Mutational analysis of a minibinder against a DUF2267 domain-containing protein

The binder covered a largely helical surface of a DUF2267 domain-containing protein from Bradymonadaceae. This surface included a mostly nonpolar patch near the target's N-terminus, a helix bearing two aspartates, and a tyrosine followed by a proline-containing loop.

Target sequence: MSVTGIRPLDRQVNVAMEWIHDTDDEFGWQDPLKTYHALVATLHALRDRLSVDEAADFAAQLPGLLRGVFYEGFRPSQMPVKGRDVDDFLDGIRAGFAPGQSINPELIATRVFAVLSRRVSGGEIRQVRGMLPHSFQYLWPVEVPVDHFGSDEPPHARI

The starting design was a three-helix minibinder of 86 residues: NAKEIAKKLQKKFQEQLKKMAKELKKEGFSEKIIEIIVKPLTYYFKGQMAQILLAKRRKGGDGDDDDEEEFFELIEEIMEEARRFQ

Computed backbone of the complex, before any changes:
């Protein structure tokens, strides 16, 4: 689809929209703007709990527009944040929405993590999960594809 | 050095943003629509700057601790400028 008529930019927009649409399908909201806000809030809360190097490695696998948004408010000198409780993480997601807006941060995290597990390489997802306490692991898909780790070739390695 | 790299990248990105806004105007897009598209573009370019600076920090290897702090401060300034541009 040509949104801007500038081919490299239109490609970036299209890829970002694919991720947003995929996430909206996970929610079933049919509300791309709300879905975008949920995705961004979750990415920020996750980012802040990674080391600076892991955040950069993870960001390298995001579409460029989402990578830019991932870095919004990025303060590497203050990472990782010390809030190790999963409730602090969920509160961080909640903070991305207007007061009084009805949202379920746990559902949001679970659905976003499902999308990330499909679109980001299994090795990178394993690294990200290793940065998080055990209490976070229930938010991730139980059926993360193990064959992504066991092959000589990561997902989409030829790219 | 980090500040010199950031200056060159920012100038290049500003030129690209200006070109893109100009093309959108030629295509007949309203100011509102251009702003909606330009905001993600700002994050795209600033995020690319952050990614490049982080990579150079890693590959620069053995500076003193002041070198790492300088990269982090510069990245924080760049991303704060992106927020204000919004």
């Amino acid at each position: 689809m040509s949104v801007t008529g500038i081919r490299p930019l239109d490609r970036q927009v299209n890829v970002a929209m694919e991720w947003i649409h995929d996430t909206d399908d996970e929610f079933g909201w049919q509300d791309p703007l709300k879905t975008y806000h949920a995705l961004v809030a979750t990415l920020h809360a996750l980012r802040d709990r990674l080391s600076v190097d892991e955040a950069a490695d993870f960001a390298a696998q995001l579409p460029g527009l989402l990578r830019g948004v991932f870095y919004e408010g990025f303060r590497p000198s203050q990472m990782p944040v010390k809030g190790r409780d999963v409730d602090d993480f969920l509160d961080g997601i909640r903070a991305g929405f207007a007061p009084g807006q009805s949202i379920n941060p746990e559902l949001i995290a679970t659905r976003v993590f499902a999308v990330l597990s499909r679109r980001v390489s299994g090795g990178e997802i394993r690294q990200v999960r290793g940065m998080l306490p055990h209490s976070f692991q229930y938010l991730w898909p139980v059926e993360v594809p193990v064959d992504h780790f066991g092959s000589d070739e990561p997902p989409h390695a030829r790219i | 050095n980090a500040k010199e790299i950031a200056k060159k990248l920012q100038k290049k990105f500003q030129e690209q943003l200006k070109k893109m806004a100009k093309e959108l105007k030629k295509e007949g897009f309203s100011e509102k629509i251009i702003e909606i598209i330009v905001k993600p573009l700002t994050y795209y370019f600033k995020g690319q700057m952050a990614q490049i600076l982080l990579a150079k920090r890693r590959k620069g290897g053995d500076g003193d601790d002041d070198d790492e702090e300088e990269f982090f401060e510069l990245i924080e300034e760049i991303m704060e400028e992106a927020r204000r541009f919004q």

Nothing was measured: all structures were predicted, and every statement about binding was inferred from them. Each candidate was made from, and compared with, the current lead, initially the starting design. Mutated residues always belong to the binder, and their contact partners to the target.

(1) The first candidate combined Tyr44Gln and Phe72His. Tyr44, in helix 2, had rested against the target's Gln12, Gly64 and Leu65, and Phe72, in helix 3, against Val52, Pro76 and Ser77. Predicted binding was weaker, and the starting design was kept. The candidate could not be placed reliably on the target. Both replacements were more polar and may have suited these partly nonpolar sites poorly, but their effects could not be separated.

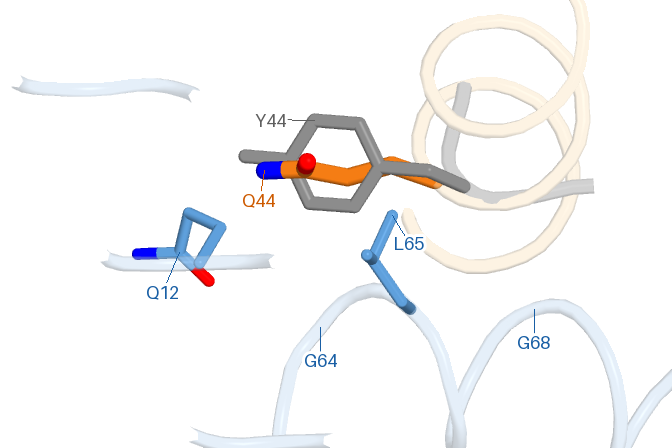
Tyr44Gln with target residues Gln12, Gly64, Leu65 and Gly68; close-ups show the old side chain in gray, the new one in orange and target residues in blue. In every panel, a dashed line is a polar contact in that particular model; only those that persist from model to model count as bonds in the text.

(2) Gln48Tyr was paired with Glu76Leu. Gln48 had hydrogen-bonded to the target's Arg67, while Glu76 had touched Arg75 and Pro76 and hydrogen-bonded to Ser77. Predicted affinity was essentially unchanged, and neither mutation was retained. Neither new side chain held a steady contact, and the binder shifted. Its Ile37 gained contacts with Ile6 and Leu9 and its Lys46 formed a salt bridge with Glu72, while its Met20, Leu41 and Phe72 lost some packing. Gains and losses may have cancelled.

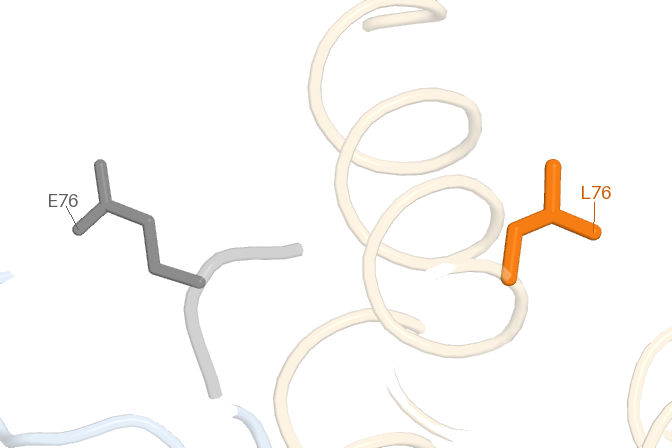
Glu76Leu, with the previous binder superimposed on the new pose and no target residue near enough to be drawn.

(3) This candidate carried Lys3Arg, Gln16Thr and Ile37Trp. Lys3 and Gln16, in helix 1, had no stable contact with the target, whereas Ile37, in helix 2, had touched Thr4. The modelled interface improved, and the candidate became the current lead. Trp37 reached Val3 as well as Thr4, and the other two positions stayed out of contact. The broad indole ring plausibly covered more of the target's N-terminal loop, although it was not tested alone.

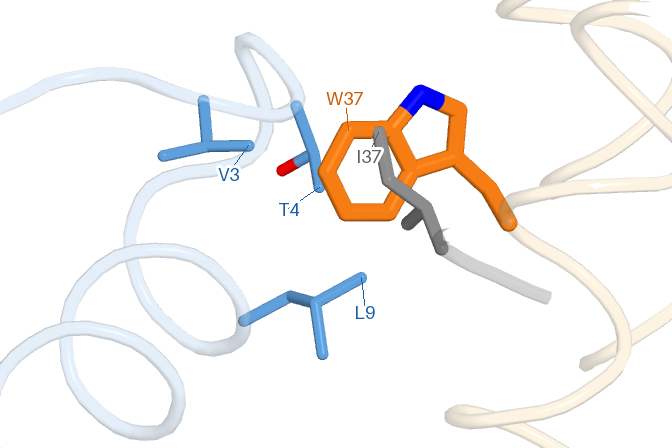
Ile37Trp beside the target's Val3, Thr4 and Leu9.

(4) Ala50Leu enlarged a helix 2 residue lying against the target's Tyr71, and Phe72Leu replaced the ring that met Val52, Pro76 and Ser77. The predicted effect was strongly negative, so both were discarded. No dependable binding arrangement emerged. Leucine may have crowded Tyr71 from position 50, or lacked the flat face that phenylalanine could offer Pro76 from position 72.

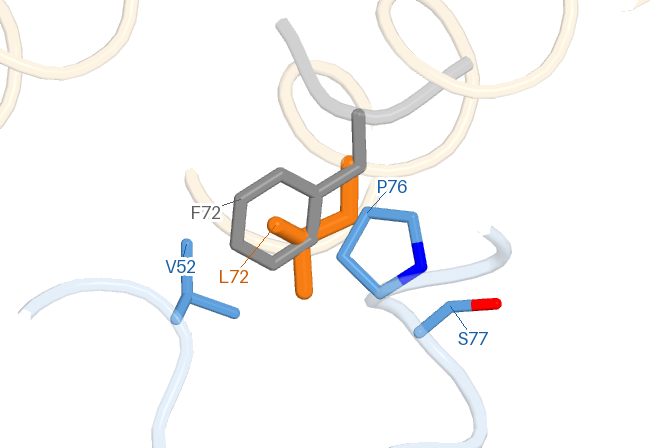
Phe72Leu with Val52, Pro76 and Ser77 of the target.

(5) Arg57Pro, Arg58Pro and Met79Tyr were introduced together. Both arginines, late in helix 2, had formed salt bridges with the target's Asp53, and Arg58 another with Asp57. Met79, in helix 3, had lain against Tyr71. Predicted affinity was far lower, and the current lead stood. The model could not settle on a pose. Consecutive prolines removed the positive charges and probably disrupted the helix, since proline cannot donate a backbone hydrogen bond. The contribution of Tyr79 was unknown.

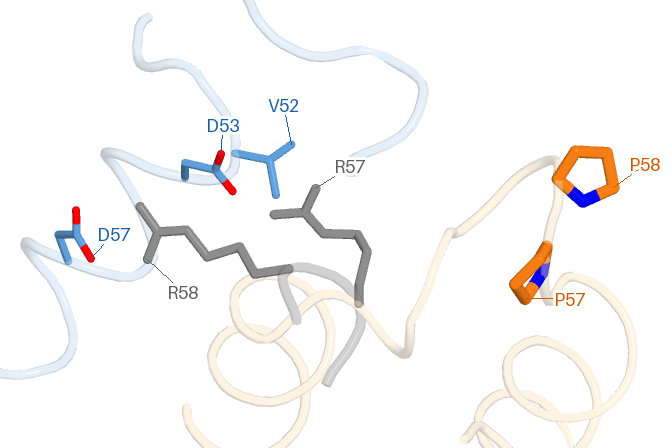
Arg57Pro and Arg58Pro, superimposed on the earlier design's pose, with target residues Val52, Asp53 and Asp57.

(6) Arg58Ile and Glu80Asp altered two charged positions. Arg58 had paired with the target's Asp53 and Asp57, and Glu80, in helix 3, with Arg75. The combination was predicted to impair binding severely and was dropped. The binder's placement became uncertain. Isoleucine cannot form a salt bridge, and aspartate keeps the charge of glutamate with less reach, so either site could have suffered.

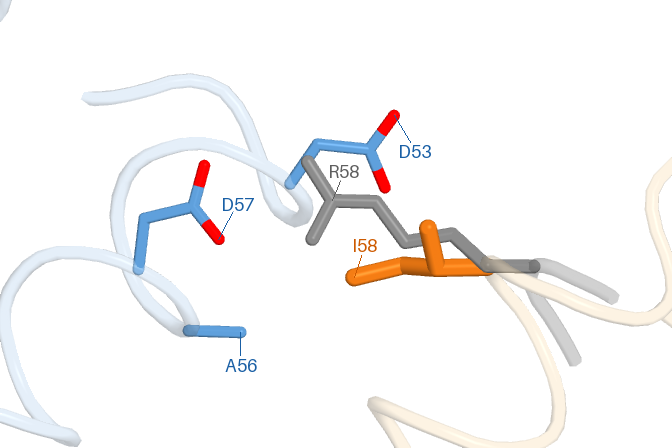
Arg58Ile near the target's Asp53, Ala56 and Asp57.

(7) Leu54Ile and Arg57Val both lay in helix 2. Leu54 had sat against the target's Ala56, Tyr71 and Phe74, and Arg57 had paired with Asp53. Predicted binding was much weaker, leaving the current lead in place. No trustworthy pose was obtained. Besides the loss of a charge, both new residues branch at the beta carbon, which is generally less favorable in a helix and may have disturbed the fit.

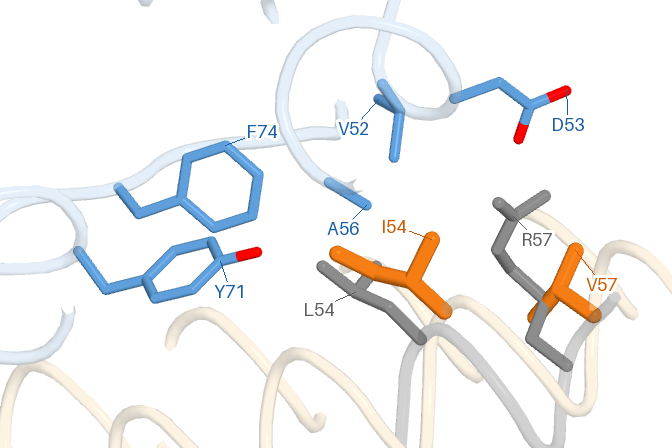
Leu54Ile and Arg57Val with target residues Val52, Asp53, Ala56, Tyr71 and Phe74.

(8) Tyr43Leu came with Asp67Val. Tyr43, in helix 2, had touched the target's Gly68 and Glu72 and hydrogen-bonded to the latter. Asp67, in helix 3, had no steady partner. Predicted affinity was higher, and both mutations were carried forward. Leu43 gave up the hydrogen bond but contacted Val69 along with Gly68 and Glu72, while Val67 stayed off the interface. Elsewhere, the binder's Trp37 gained contact with Val13, and its Ile75 with Pro76. Better nonpolar packing may have outweighed the lost bond.

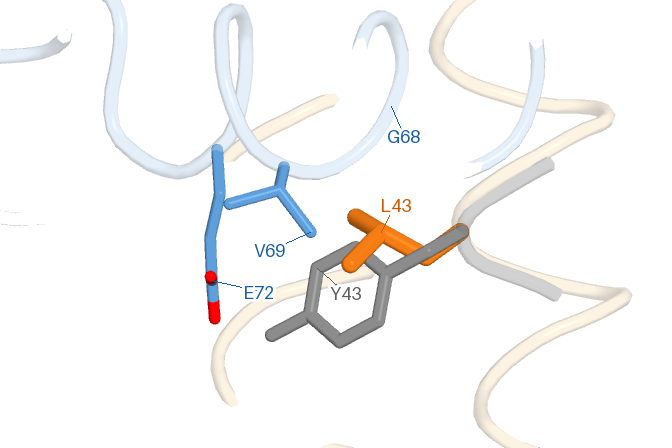
Tyr43Leu beside Gly68, Val69 and Glu72 of the target.

(9) In this candidate, Arg57Phe replaced a salt-bridge partner of the target's Asp53, and Phe72Leu changed the residue facing Val52, Pro76 and Ser77. The modelled interface deteriorated sharply, and neither mutation was kept. The binding geometry could not be assigned with confidence. Phenylalanine offered no charge to complement Asp53, and leucine at position 72 had now accompanied two large predicted losses, so both were plausible causes.

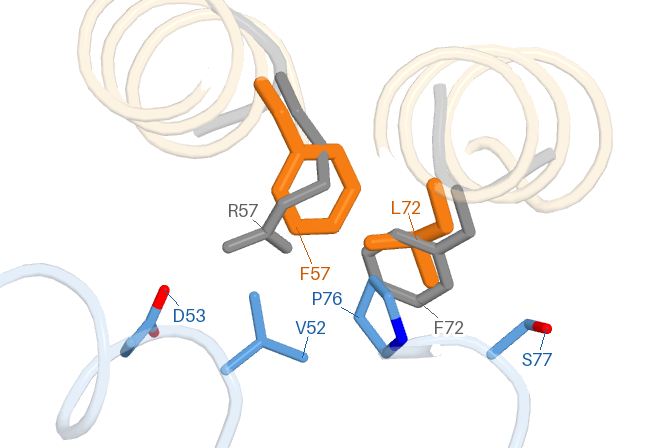
Phe72Leu and Arg57Phe with the target's Val52, Asp53, Pro76 and Ser77.

(10) Gln51Arg was combined with Arg57His. Gln51, in helix 2, had lain against the target's Arg67 and Tyr71, hydrogen-bonding to Tyr71 and the Ala56 backbone. Arg57 had paired with Asp53. With predicted affinity much lower, the candidate was set aside. It had no well-defined pose. Arginine at position 51 may have been repelled by Arg67, while histidine, short and mostly uncharged at neutral pH, was probably a poor partner for Asp53.

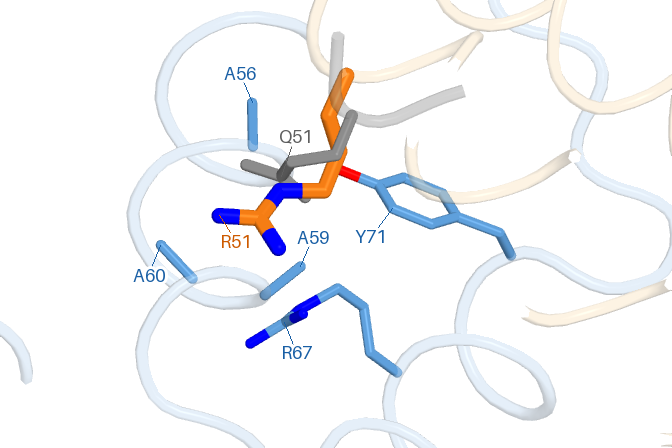
Gln51Arg, overlaid on the earlier design's pose, with target residues Ala56, Ala59, Ala60, Arg67 and Tyr71.

(11) Two helix 2 leucines were changed by Leu43Arg and Leu54Ile. Leu43 had contacted the target's Gly68, Val69 and Glu72, and Leu54 had contacted Val52, Ala56 and Tyr71. The predicted effect was large and negative, and the current lead was retained. The complex was too uncertain for new contacts to be read. Arginine might have paired with Glu72, but any such benefit was perhaps outweighed by lost nonpolar packing or by the altered branching at position 54.

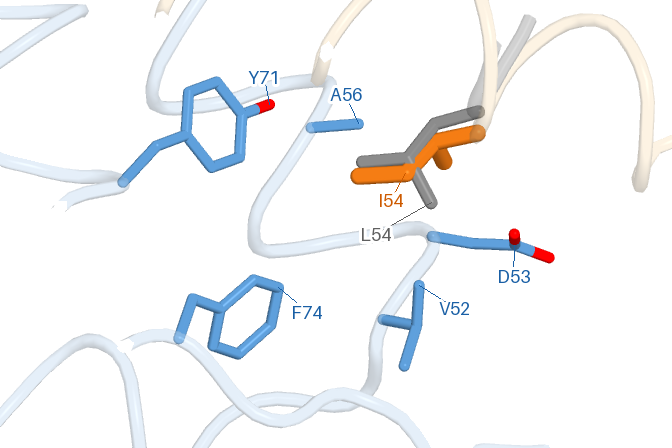
Leu54Ile among the target's Val52, Asp53, Ala56, Tyr71 and Phe74.

(12) Tyr44Met and Glu81Gly were made together. Tyr44 had rested on the target's Gln12, Gly64 and Leu65, while Glu81, in helix 3, had no persistent contact. Predicted binding was stronger, making this candidate the current lead. Met44 touched the same residues and Gly81 had no steady partner, so the contacts did not explain the gain. A flexible, nonpolar chain may have fitted here better than either the rigid tyrosine or the polar glutamine of candidate 1.

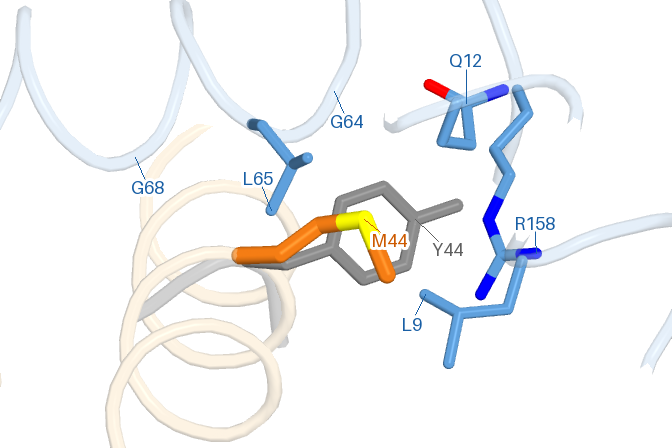
Tyr44Met with target residues including Leu9, Gln12, Gly64 and Leu65.

(13) Asn1Gly accompanied Arg57His. Asn1, at the binder's N-terminus, had made no lasting contact with the target, and Arg57 had formed its salt bridge with Asp53. The pair was predicted to impair binding greatly and was not adopted. No reliable pose was found. Because position 1 lay outside the interface, the result pointed to loss of the arginine as the likelier cause, without strictly isolating it.

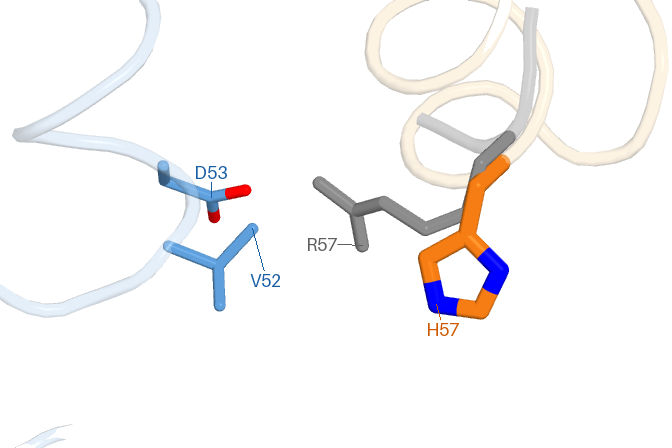
Arg57His next to the target's Val52 and Asp53.

(14) This candidate contained Leu41Phe and Glu68Asp. Leu41, in helix 2, had touched only the target's Leu9, and Glu68, in helix 3, had no stable partner. The predicted effect was positive, and both mutations entered the current lead. Phe41 contacted Thr4, Leu9, Val13 and Leu65, whereas Asp68 remained out of contact. The binder's Met20 also gained contact with Leu9, and its Asp62 came close to the like-charged Asp53. The larger ring probably filled the nonpolar patch more completely, enough to offset any repulsion.

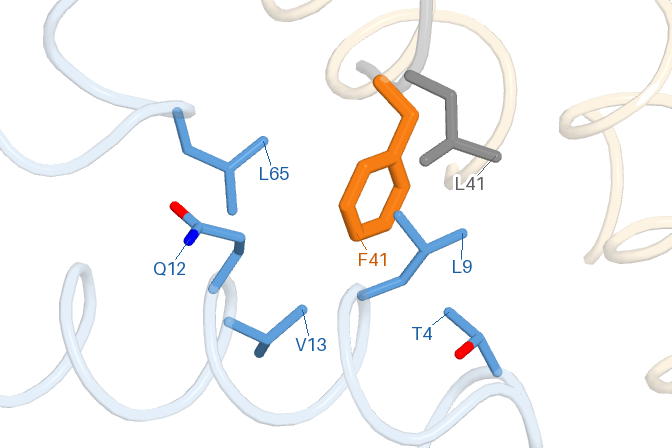
Leu41Phe with Thr4, Leu9, Gln12, Val13 and Leu65 of the target.

(15) Leu43Tyr restored the original residue opposite the target's Gly68, Val69 and Glu72, and Phe72Asp replaced the ring against Val52, Pro76 and Ser77. Predicted binding was far weaker, and the current lead was unchanged. Tyr43 hydrogen-bonded to Glu72 but lost Gly68 and Val69, and Asp72 lost Val52. The binder's Arg57 exchanged its Asp53 salt bridge for contact with Val52, and its Met79 lost a backbone hydrogen bond with Gly73. A new salt bridge from its Glu76 to Arg75 apparently could not compensate for these losses.

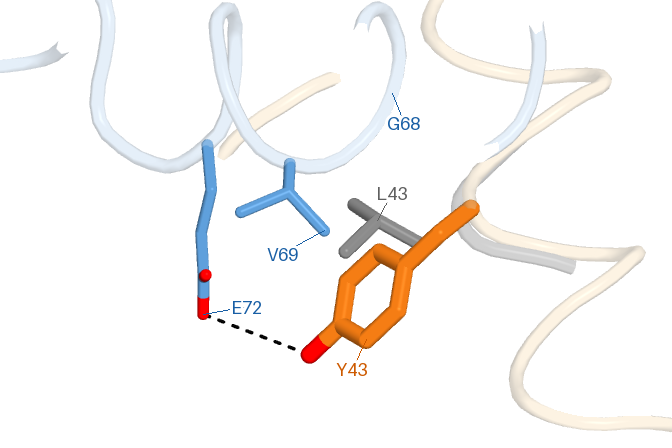
Leu43Tyr beside target residues Gly68, Val69 and Glu72.

(16) Gly47Ala was tested with Arg57His. Gly47, in helix 2, had only grazed the target's Arg67, Gly68 and Tyr71, and Arg57 had paired with Asp53. The modelled interface deteriorated substantially, and both mutations were discarded. Ala47 settled against Arg67 and Tyr71, but His57 held no steady contact. The binder's Met79 lost its backbone bond with Gly73, and its Asp62 was no longer near Asp53. The missing salt bridge again seemed the likeliest cause, although crowding by the added methyl group could not be excluded.

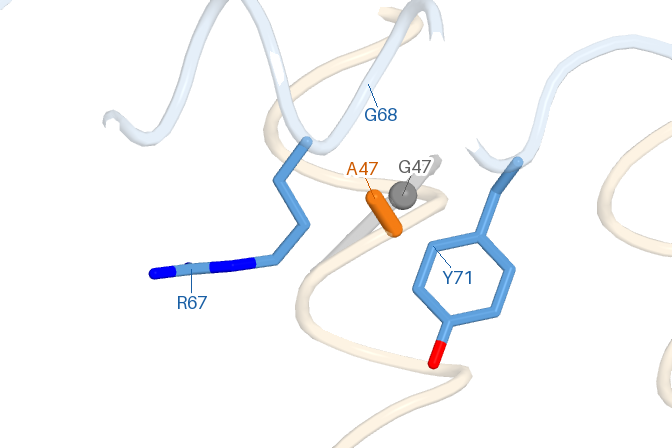
Gly47Ala with the target's Arg67, Gly68 and Tyr71.

The best design overall was candidate 14, with a confidently modelled interface and much stronger predicted binding than the starting design. It carried Lys3Arg, Gln16Thr, Ile37Trp, Leu41Phe, Tyr43Leu, Tyr44Met, Asp67Val, Glu68Asp and Glu81Gly.

Final sequence: NAREIAKKLQKKFQETLKKMAKELKKEGFSEKIIEIWVKPFTLMFKGQMAQILLAKRRKGGDGDDDVDEEFFELIEEIMEGARRFQ

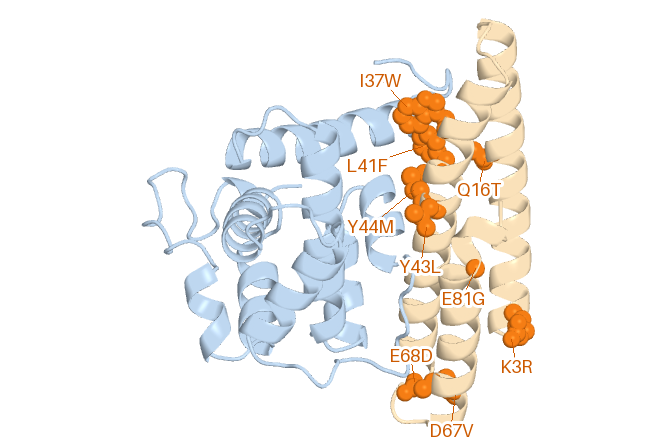
The whole final complex, with the target in pale blue, the binder in pale orange and side chains that differ from the starting design as orange spheres.

The predictions favored large nonpolar side chains on the stretch of helix 2 facing the target's N-terminal patch and its surroundings: Trp37 against Val3 and Val13, Phe41 against Thr4, Leu9, Val13 and Leu65, Leu43 against Gly68 and Val69, and Met44 against Gln12, Gly64 and Leu65. Every predicted gain included one of these residues, always alongside mutations outside the interface.

Elsewhere, the predictions favored the existing chemistry. On the binder, this meant a hydrogen-bonding Gln51, a small Ala50 and the nonpolar Leu54 and Met79 around the target's Tyr71. It also meant long, positive Arg57 and Arg58 opposite the acidic pair Asp53 and Asp57, an aromatic Phe72 against Val52 and Pro76, and Glu80 within reach of Arg75. Since no mutation was tested alone, these preferences remained inferences. The clearest change to avoid was replacement of Arg57, which always accompanied a large predicted loss. Candidates that removed Phe72 or Arg58, or put proline or beta-branched residues late in helix 2, were also consistently predicted to bind more weakly.